The target is the sulfurtransferase complex subunit TusB from a candidate division WOR-3 bacterium: MKTLWMFLHTPNTNNIKCIQRMVDNEDAVIFLQNGVYASKLNLEIKSPVFYLKEDVIARGVPVDEKQMIDYSDLVELVFKYNRVVTF

The starting binder is a nanobody, numbered sequentially along its chain: QVQLQESGGGLVQPGGSLRLSCAASGSISSIFLMGWYRQAPGKQRELVAAIFTFGVTVYADSVKGRFTISRDNAKNTVYLQMNSLKPEDTAVYYCTALLSSEGYLYWGQGTQVTVSS

Modelled complex:
């Protein structure tokens, strides 16, 4: 089952440990809104990880351009996965 | 369980306007994203417009400036105002919704839009 793990809020230590255990290679993780502050953490996530570009820029956090996506890309991700789980 | 009820489709002349509505009902905790996809005969389903709960909208390039998506949160309803309609807009239009807590995409049954002289 392919899951898109979506963080709208700044993740805490428990959230990060939870997704590190639960994430599958077929999954993806997306950080948006205050969730983009995850860029300051050591995530060690075995799936692709994305950040919403607008929110990264607005908050001035360090994110690799290859991980940044826009809202159009986000809509495509949402419809690509079997389910979406939000935090 | 969530159900999507579409309305507003029909036959219209080129240059005309239509307004589609999609009402969500059932066990609704919160709606993260609502939108419209369309499928013309022999073609793949394509995004038309979407609106996130926080107000951001996304449009396909082919409809920008002609179509406007909006929502009424009190009624859990999304609208698609379609202006300056072209024969190329002829398709079955599907409403879709993603709820924050359930993680599943919901689809309407579709409504036919036909733009023809």
């Amino acid at each position: 089952m392919k899951t898109l793990w979506m963080f709208l809020h700044t993740p805490n230590t428990n959230n990060i440990k939870c997704i590190q255990r639960m994430v599958d290679n077929e999954d993806a993780v997306i950080f948006l809104q205050n969730g983009v502050y995850a860029s300051k953490l050591n995530l060690e996530i075995k799936s692709p990880v994305f950040y919403l570009k607008e929110d990264v820029i607005a908050r001035g956090v360090p994110v690799d351009e290859k991980q940044m996506i826009d809202y159009s890309d986000l809509v495509e991700l949402v419809f690509k996965y079997n389910r979406v789980v939000t935090f | 369980q969530v159900q999507l009820q579409e309305s507003g489709g029909g036959l219209v002349q080129p240059g005309g306007s239509l307004r589609l509505s999609c009402a969500a009902s059932g066990s609704i905790s919160s709606i993260f994203l609502m939108g419209w996809y369309r499928q013309a005969p022999g073609k793949q389903r394509e995004l038309v417009a979407a609106i996130f709960t926080f107000g951001v909208t996304v449009y396909a390039d082919s409809v920008k400036g002609r179509f406007t998506i909006s929502r009424d949160n009190a009624k859990n309803t999304v609208y698609l105002q379609m202006n300056s309609l072209k024969p190329e807009d002829t398709a079955v239009y599907y409403c879709t919704a993603l709820l924050s807590s359930e993680g599943y995409l919901y689809w309407g049954q579709g409504t036919q839009v036909t733009v023809s002289s």

All the structures and binding outcomes that follow are computed predictions, and none has been measured.

Does Phe54→Asn strengthen the binder's hold on the target? Yes, predicted binding is stronger. Phe54, in the binder's CDR2 loop, lies against target Leu32 and Tyr71. Asparagine trades that packing for a hydrogen bond to Tyr71, while binder Phe32 gains contact with target Leu74. A small polar partner seems to suit this side of the tyrosine, and the variant becomes the incumbent, the design that the next step builds on.

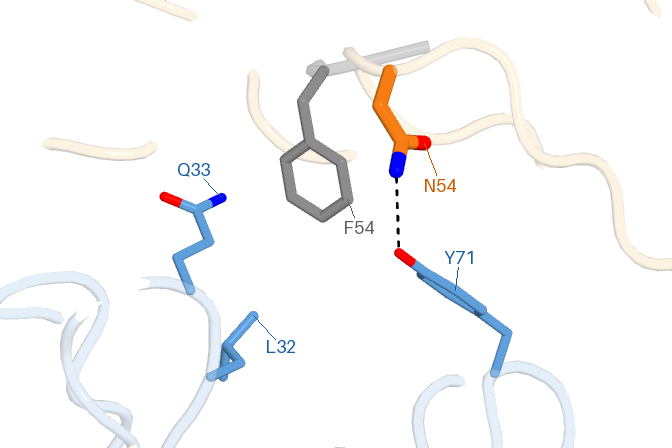
Phe54→Asn, with the old side chain in gray, the new one in orange, and target Leu32, Gln33 and Tyr71 in blue. Dashes in these pictures mark polar contacts in a single prediction; the discussion ignores those that don't recur across predictions.

Does Gly103→Glu leave binding better or worse than the incumbent's? Worse, by prediction. In CDR3, the glycine's backbone hydrogen bond to target Thr86 gives way to one between the glutamate's backbone and that of target Val84. That exchange hardly explains the loss; perhaps the loop needs glycine's flexibility or small size. Gly103 stays.

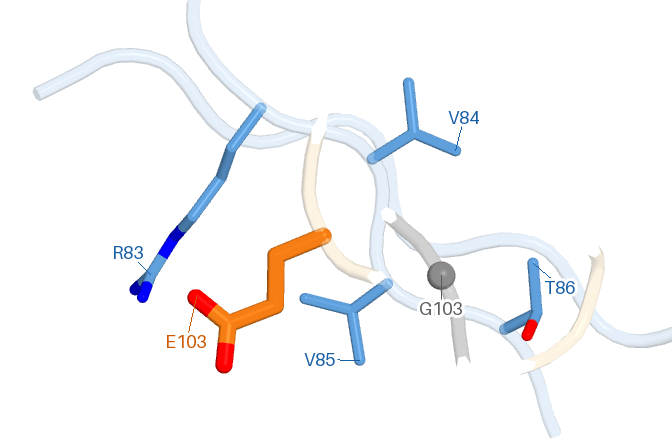
Gly103→Glu beside target Arg83, Val84, Val85 and Thr86.

Is Phe52→Ile/Val58→Ser/Ser100→Ala/Leu105→Tyr likely to hurt the interaction? Yes, it is predicted to hurt badly. In the incumbent, binder Phe52 and Val58 together cover target Tyr71, Ser72, Leu74 and Val75, while binder Leu105 meets target Phe79. The variant cannot be placed reliably, so lost hydrophobic cover on these helical residues is only a plausible explanation.

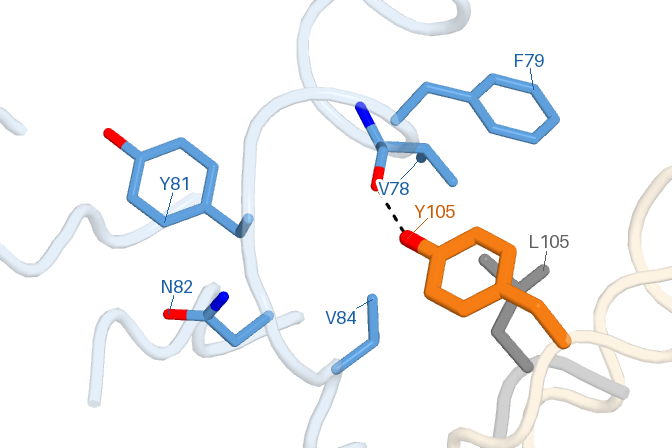
Leu105→Tyr with target Val78, Phe79, Tyr81, Asn82 and Val84.

Would the Leu98→Ile/Ser100→Asp/Glu102→Asp/Gly103→Tyr variant bind less well than the incumbent? Yes, it is expected to. Binder Leu98 reaches target Met6, Val78 and Val84, whereas isoleucine keeps only Val78, and binder Leu33 loses its own contact with that valine. The new Asp100 and Tyr103 touch target Leu8 and Val85 respectively, and Asp102 only grazes the surface. Fresh contacts apparently do not make up for the lost packing.

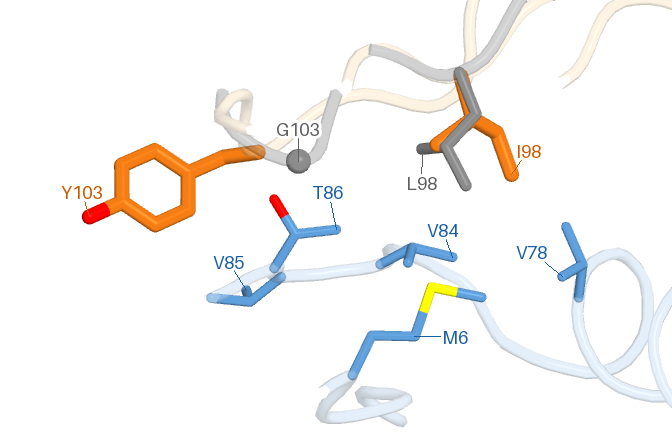
Leu98→Ile/Gly103→Tyr with target Met6, Val78, Val84, Val85 and Thr86.

Does Phe52→Asp/Leu98→Met/Ser100→Leu tighten the binder's grip? No, modelled binding is far weaker, and no trustworthy arrangement of the complex emerges. Aspartate puts a charge where the binder's ring lay against target Tyr71, Leu74 and Val75. Burying a charge there should be costly, though this step cannot separate the three substitutions.

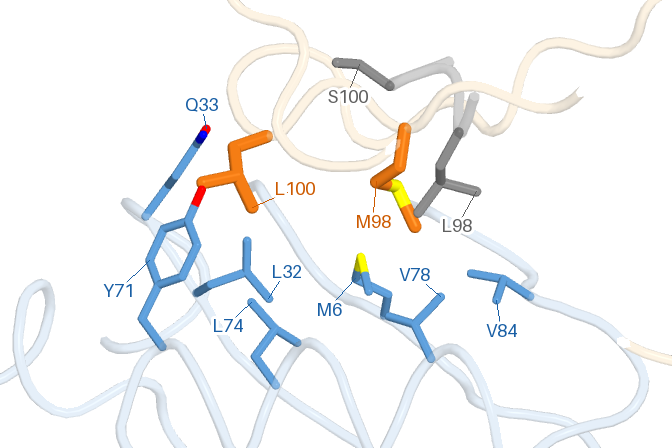
Leu98→Met/Ser100→Leu among target residues including Met6, Leu74, Val78 and Val84.

Is binding better or worse with Phe52→His/Val58→Ser/Tyr104→Ser? Far worse, in the prediction. Binder Tyr104 only brushes target Val84, but Phe52 and Val58 both rest on target Tyr71 and Val75. Making that pair more polar is the likelier cause, although the variant's position is too uncertain to show new contacts.

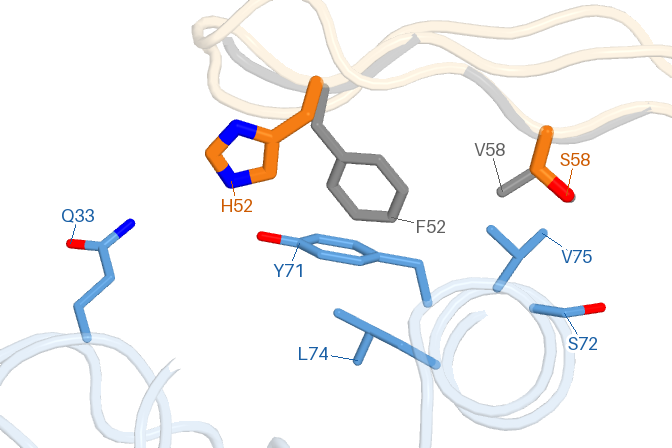
Phe52→His/Val58→Ser, overlaid on the earlier design's pose, with target Tyr71, Ser72, Leu74 and Val75.

Should we expect Ser100→Leu alone to hurt the interaction? No, it is predicted to help. Serine offers a backbone hydrogen bond to target Thr86; leucine instead packs against that strand residue, and binder Gly103 gains a backbone-to-backbone hydrogen bond with target Val84. Threonine has a methyl group as well as a hydroxyl, which may explain why a nonpolar neighbor suits it. Leu100 joins Asn54 in the incumbent.

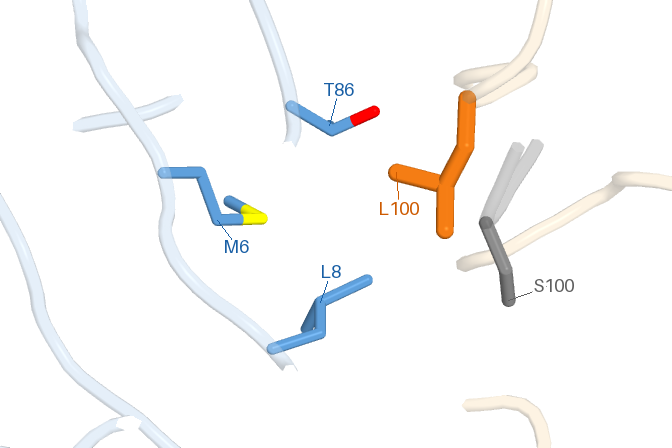
Ser100→Leu near target Met6, Leu8 and Thr86.

Would the Ile28→Val variant bind less well? No, it is predicted to bind about as well. Neither side chain at this CDR1 position makes lasting contact with the target, so removing one carbon probably changes little. The incumbent keeps Ile28.

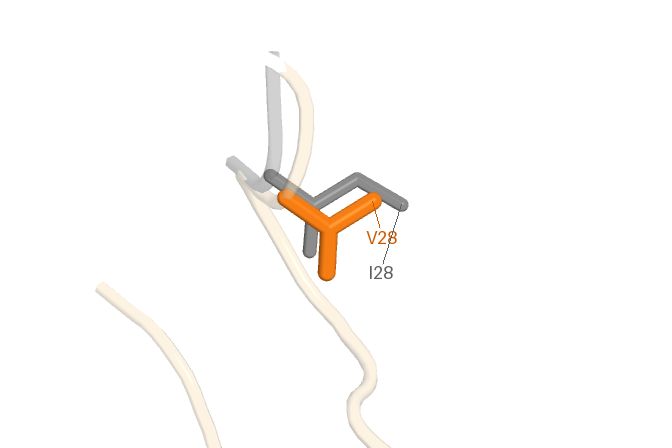
Ile28→Val, with no target residue near enough to draw.

Does Ala50→Leu/Val56→Ile/Tyr104→Met/Leu105→Asn strengthen the hold? No, computed binding weakens. Binder Leu50 adds target Phe79 to alanine's contact with Val75, and binder Ile56 stays on target Tyr71. Met104 loses the tyrosine's faint touch on target Asn82. Asn105 still meets target Phe79, but an amide may be a poorer partner than leucine for that ring. Any of the four could be responsible.

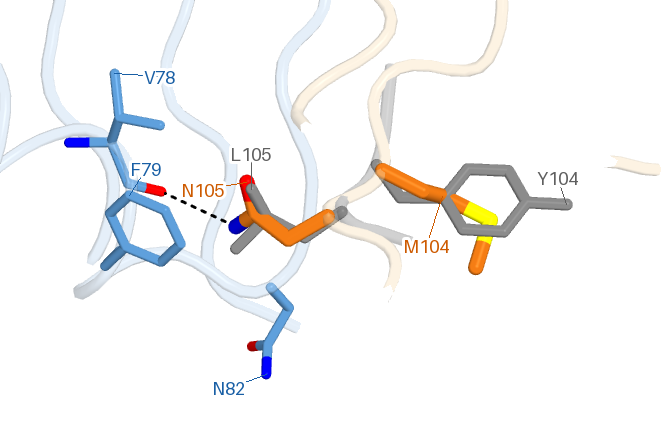
Tyr104→Met/Leu105→Asn beside target Val78, Phe79 and Asn82.

Which way does Leu33→Phe/Val56→Asp/Thr96→Pro/Leu100→Pro move binding? Sharply down, by prediction, leaving no dependable picture of the complex. All four original residues touch the target: Leu33 at Val78 and Phe79, Val56 at Tyr71, Thr96 at Phe79, and Leu100 at Thr86. Prolines restrict the backbone and remove its hydrogen bond donors, so they may distort CDR3, while the added bulk and charge could also interfere.

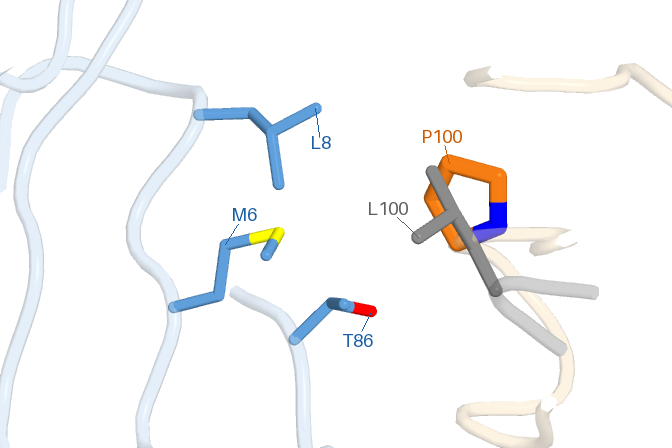
Leu100→Pro near target Met6, Leu8 and Thr86.

Is Phe52→Lys/Asn54→Phe/Thr96→Tyr likely to do harm? Yes, the predicted loss is large. The binder gives up its ring at position 52 and the asparagine that bonds to target Tyr71, and takes on a much bigger residue beside target Phe79. Each could matter, but without a credible bound structure the blame cannot be divided.

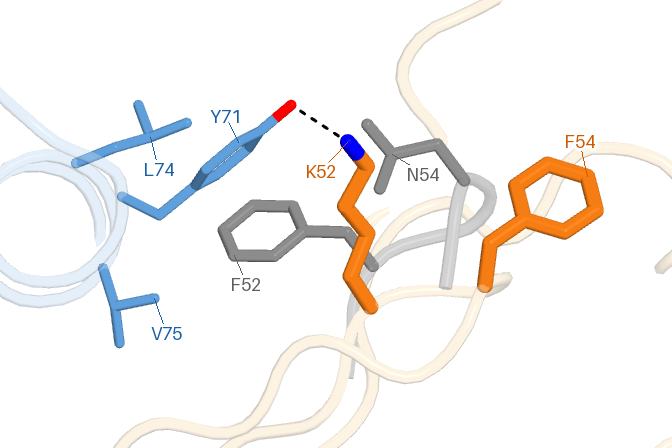
Phe52→Lys/Asn54→Phe with target Tyr71, Leu74 and Val75.

Would Ala50→Val/Phe52→Gln/Leu100→Tyr/Gly103→Asp bind less well than the incumbent? Yes, far less well in the model, and where it sits is unclear. Binder Ala50 and Phe52 normally meet the target helix around Val75, while binder Leu100 and Gly103 hold the target strand at Thr86 and Val84. This step may therefore disturb both regions at once.

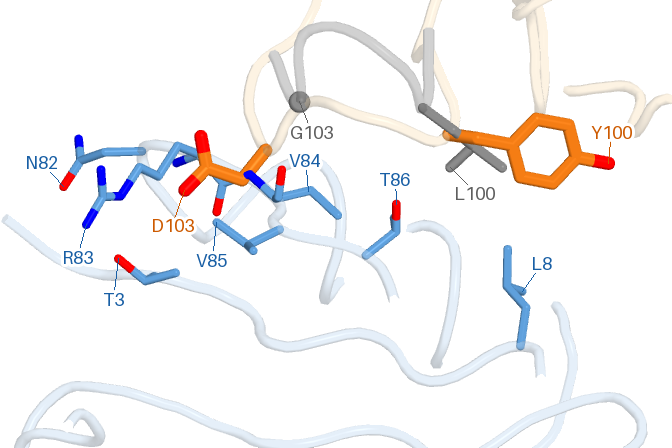
Leu100→Tyr/Gly103→Asp, overlaid on the earlier design's pose, with target residues including Leu8, Val84 and Thr86.

Does Phe32→Ile/Phe52→Leu/Asn54→Asp/Val58→Asp improve the grip? No, predicted binding falls steeply. The binder loses two rings that touch target Leu74 and gains two negative charges where it met target Tyr71. A largely nonpolar patch would offer little in return for stripping water from those charges, although the variant has no reliable placement to confirm this.

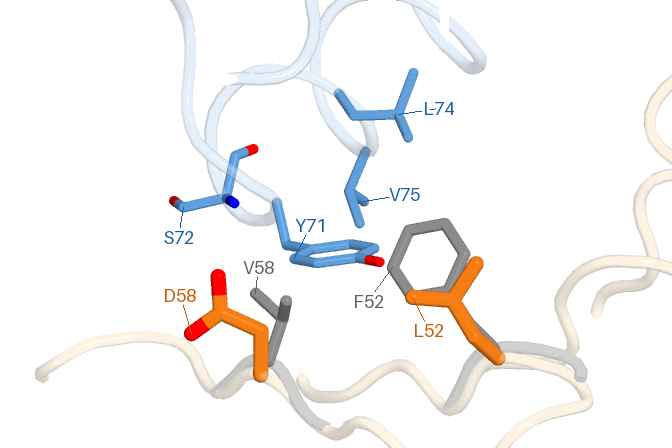
Phe52→Leu/Val58→Asp, overlaid on the earlier design's pose, with target Tyr71, Ser72, Leu74 and Val75.

Does the binder fare better or worse with Phe52→Leu/Leu98→Tyr/Leu100→Ile/Tyr104→Leu? Its computed binding is far worse. Binder Leu52 keeps target Tyr71 but loses Leu74 and Val75, and binder Phe32 loses target Leu32. Tyr98 gains packing and a hydrogen bond at target Val84, Ile100 stays on target Thr86, and Leu104 makes no stable contact. This suggests that position 52 needs the ring's reach as well as its hydrophobicity, though that substitution is not isolated.

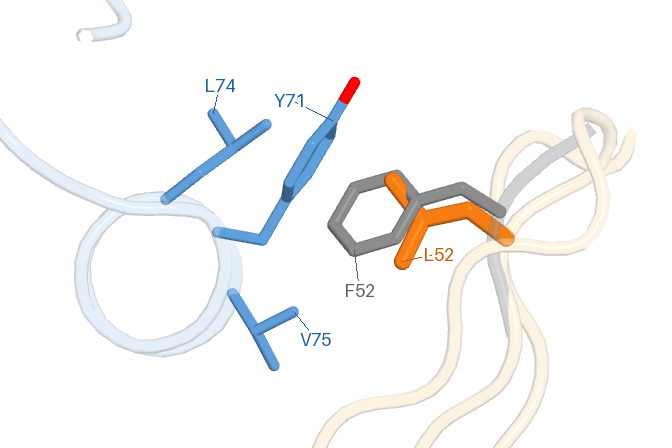
Phe52→Leu with target Tyr71, Leu74 and Val75.

Might Phe32→Leu hurt the interaction? Yes, it is expected to. The binder's CDR1 ring spans target Leu32 and Leu74, whereas its replacement touches target Met6 instead. Binder Leu100 also exchanges its packing on target Thr86 for a backbone hydrogen bond. The broad ring seems to fill this spot better than a branched chain, and it stays.

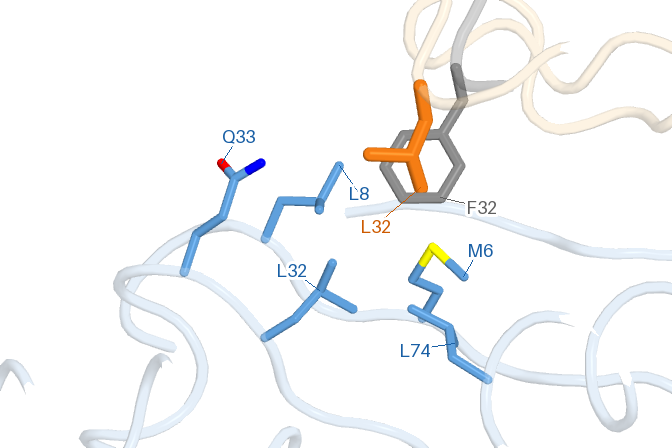
Binder Phe32→Leu among target Met6, Leu8, Leu32, Gln33 and Leu74.

Would the Val56→Leu variant bind less well? Yes, much less well, according to the prediction. Both side chains lie against target Tyr71, and binder Leu100 even gains a backbone hydrogen bond to target Thr86, so the contacts do not explain the drop. Valine's compact shape may matter here.

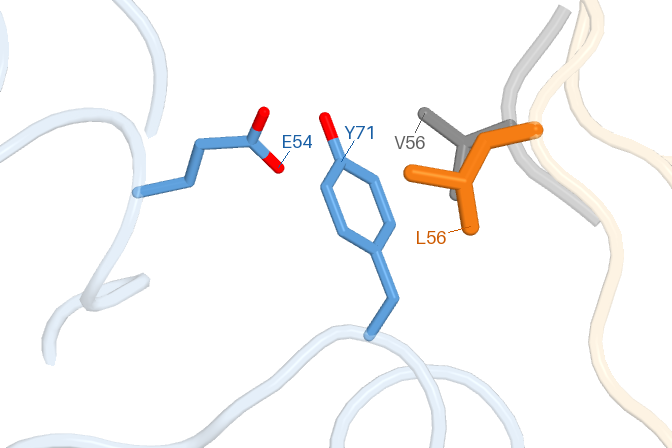
Val56→Leu beside target Glu54 and Tyr71.

Does Leu33→Ile/Val58→Ile/Leu98→Ile/Tyr104→Phe strengthen binding? No, it is predicted to weaken it greatly. Binder Ile58 and Ile98 keep their predecessors' partners, and Phe104 picks up target Arg83. However, Ile33 holds target Val78 without reaching Phe79, and binder Phe32 loses target Leu74. Similar chemistry does not guarantee similar fit, and poorer CDR1 packing may be part of the cost.

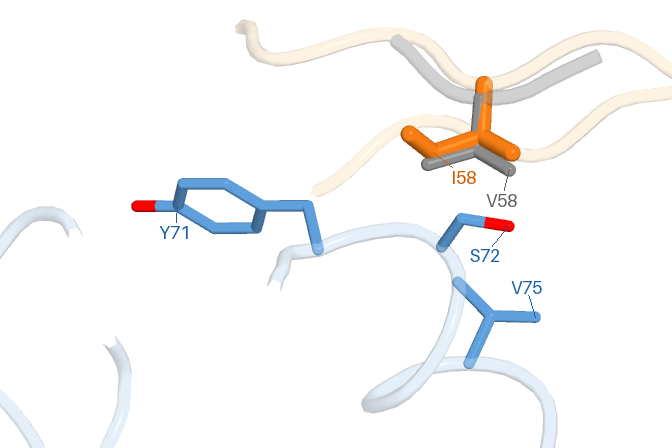
Val58→Ile with target Tyr71, Ser72 and Val75.

Does Thr53→Asp/Tyr104→Leu/Leu105→Val leave binding better or worse? Better, as modelled. Binder Asp53 and Leu104 have no persistent target partner, and Val105 preserves the contact with target Phe79. Elsewhere, binder Leu33 gains target Val75 and binder Leu100 gains target Met6, while binder Phe32 loses target Leu74. The benefit may come from the interface settling differently, with no one substitution clearly responsible. All three enter the incumbent.

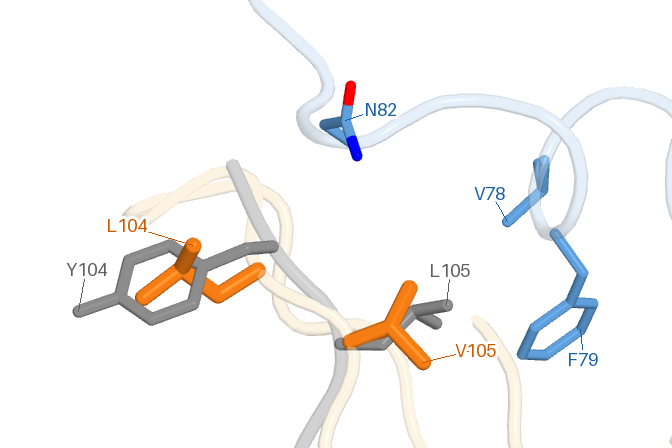
Tyr104→Leu/Leu105→Val beside target Val78, Phe79 and Asn82.

Is Ile28→Val/Ile31→Leu/Gly55→Leu/Glu102→Ser likely to hurt? No, the prediction is that it helps. None of these binder positions touches the target consistently before or after, and binder Leu100 loses target Met6, so the contacts leave the gain unexplained. An effect on loop shape is possible. All four are kept, although Ile28→Val alone made little difference earlier.

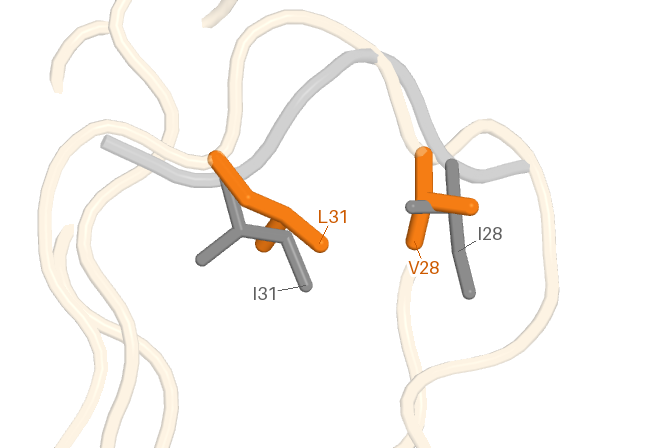
Ile28→Val/Ile31→Leu, with no target residue near enough to draw.

That incumbent is the best design overall, with a confidently modelled interface and far better predicted binding than the start: QVQLQESGGGLVQPGGSLRLSCAASGSVSSLFLMGWYRQAPGKQRELVAAIFDNLVTVYADSVKGRFTISRDNAKNTVYLQMNSLKPEDTAVYYCTALLLSSGLVYWGQGTQVTVSS

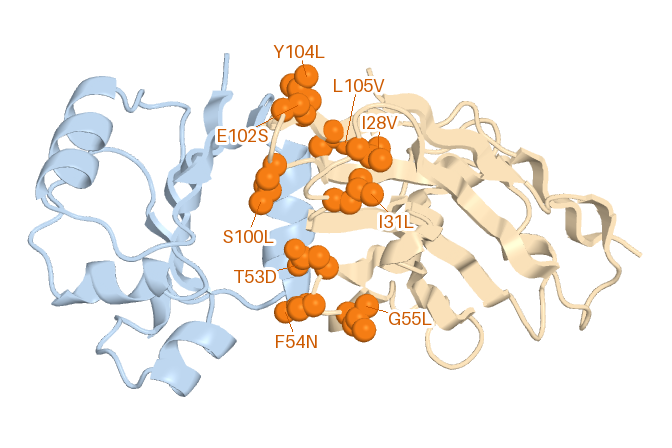
The final complex, with the target in pale blue, the binder in pale orange, and side chains that differ from the start as orange spheres.

So what does this target want from a binder? The predictions favor closely fitted hydrophobic cover for its helical face. Binder Phe52 spans target Tyr71, Leu74 and Val75, supported by compact valines at 56 and 58 and by Asn54, which hydrogen bonds to the tyrosine. Binder Leu33, Leu47 and Ala50 also meet target Val75, while binder Tyr37, Thr96, Val105 and Trp107 surround target Phe79, so the framework shares the work with the loops.

Beside the helix, the predictions favor a ring at binder position 32, against target Met6 and Leu32. In CDR3 they favor Leu98 bridging target Val78 and Val84, Leu100 against target Thr86, and Gly103 pairing its backbone with that of target Val84.

They argue against leucine at binder positions 32 and 56 and glutamate at 103, each unfavorable alone. Every variant that replaces Phe52 fares far worse, though always with other substitutions present. With the same caution, they discourage charges on the hydrophobic patch and prolines in CDR3. Positions that do not touch the target appear to offer more freedom, whereas at the interface even one extra carbon can cost a great deal of predicted binding.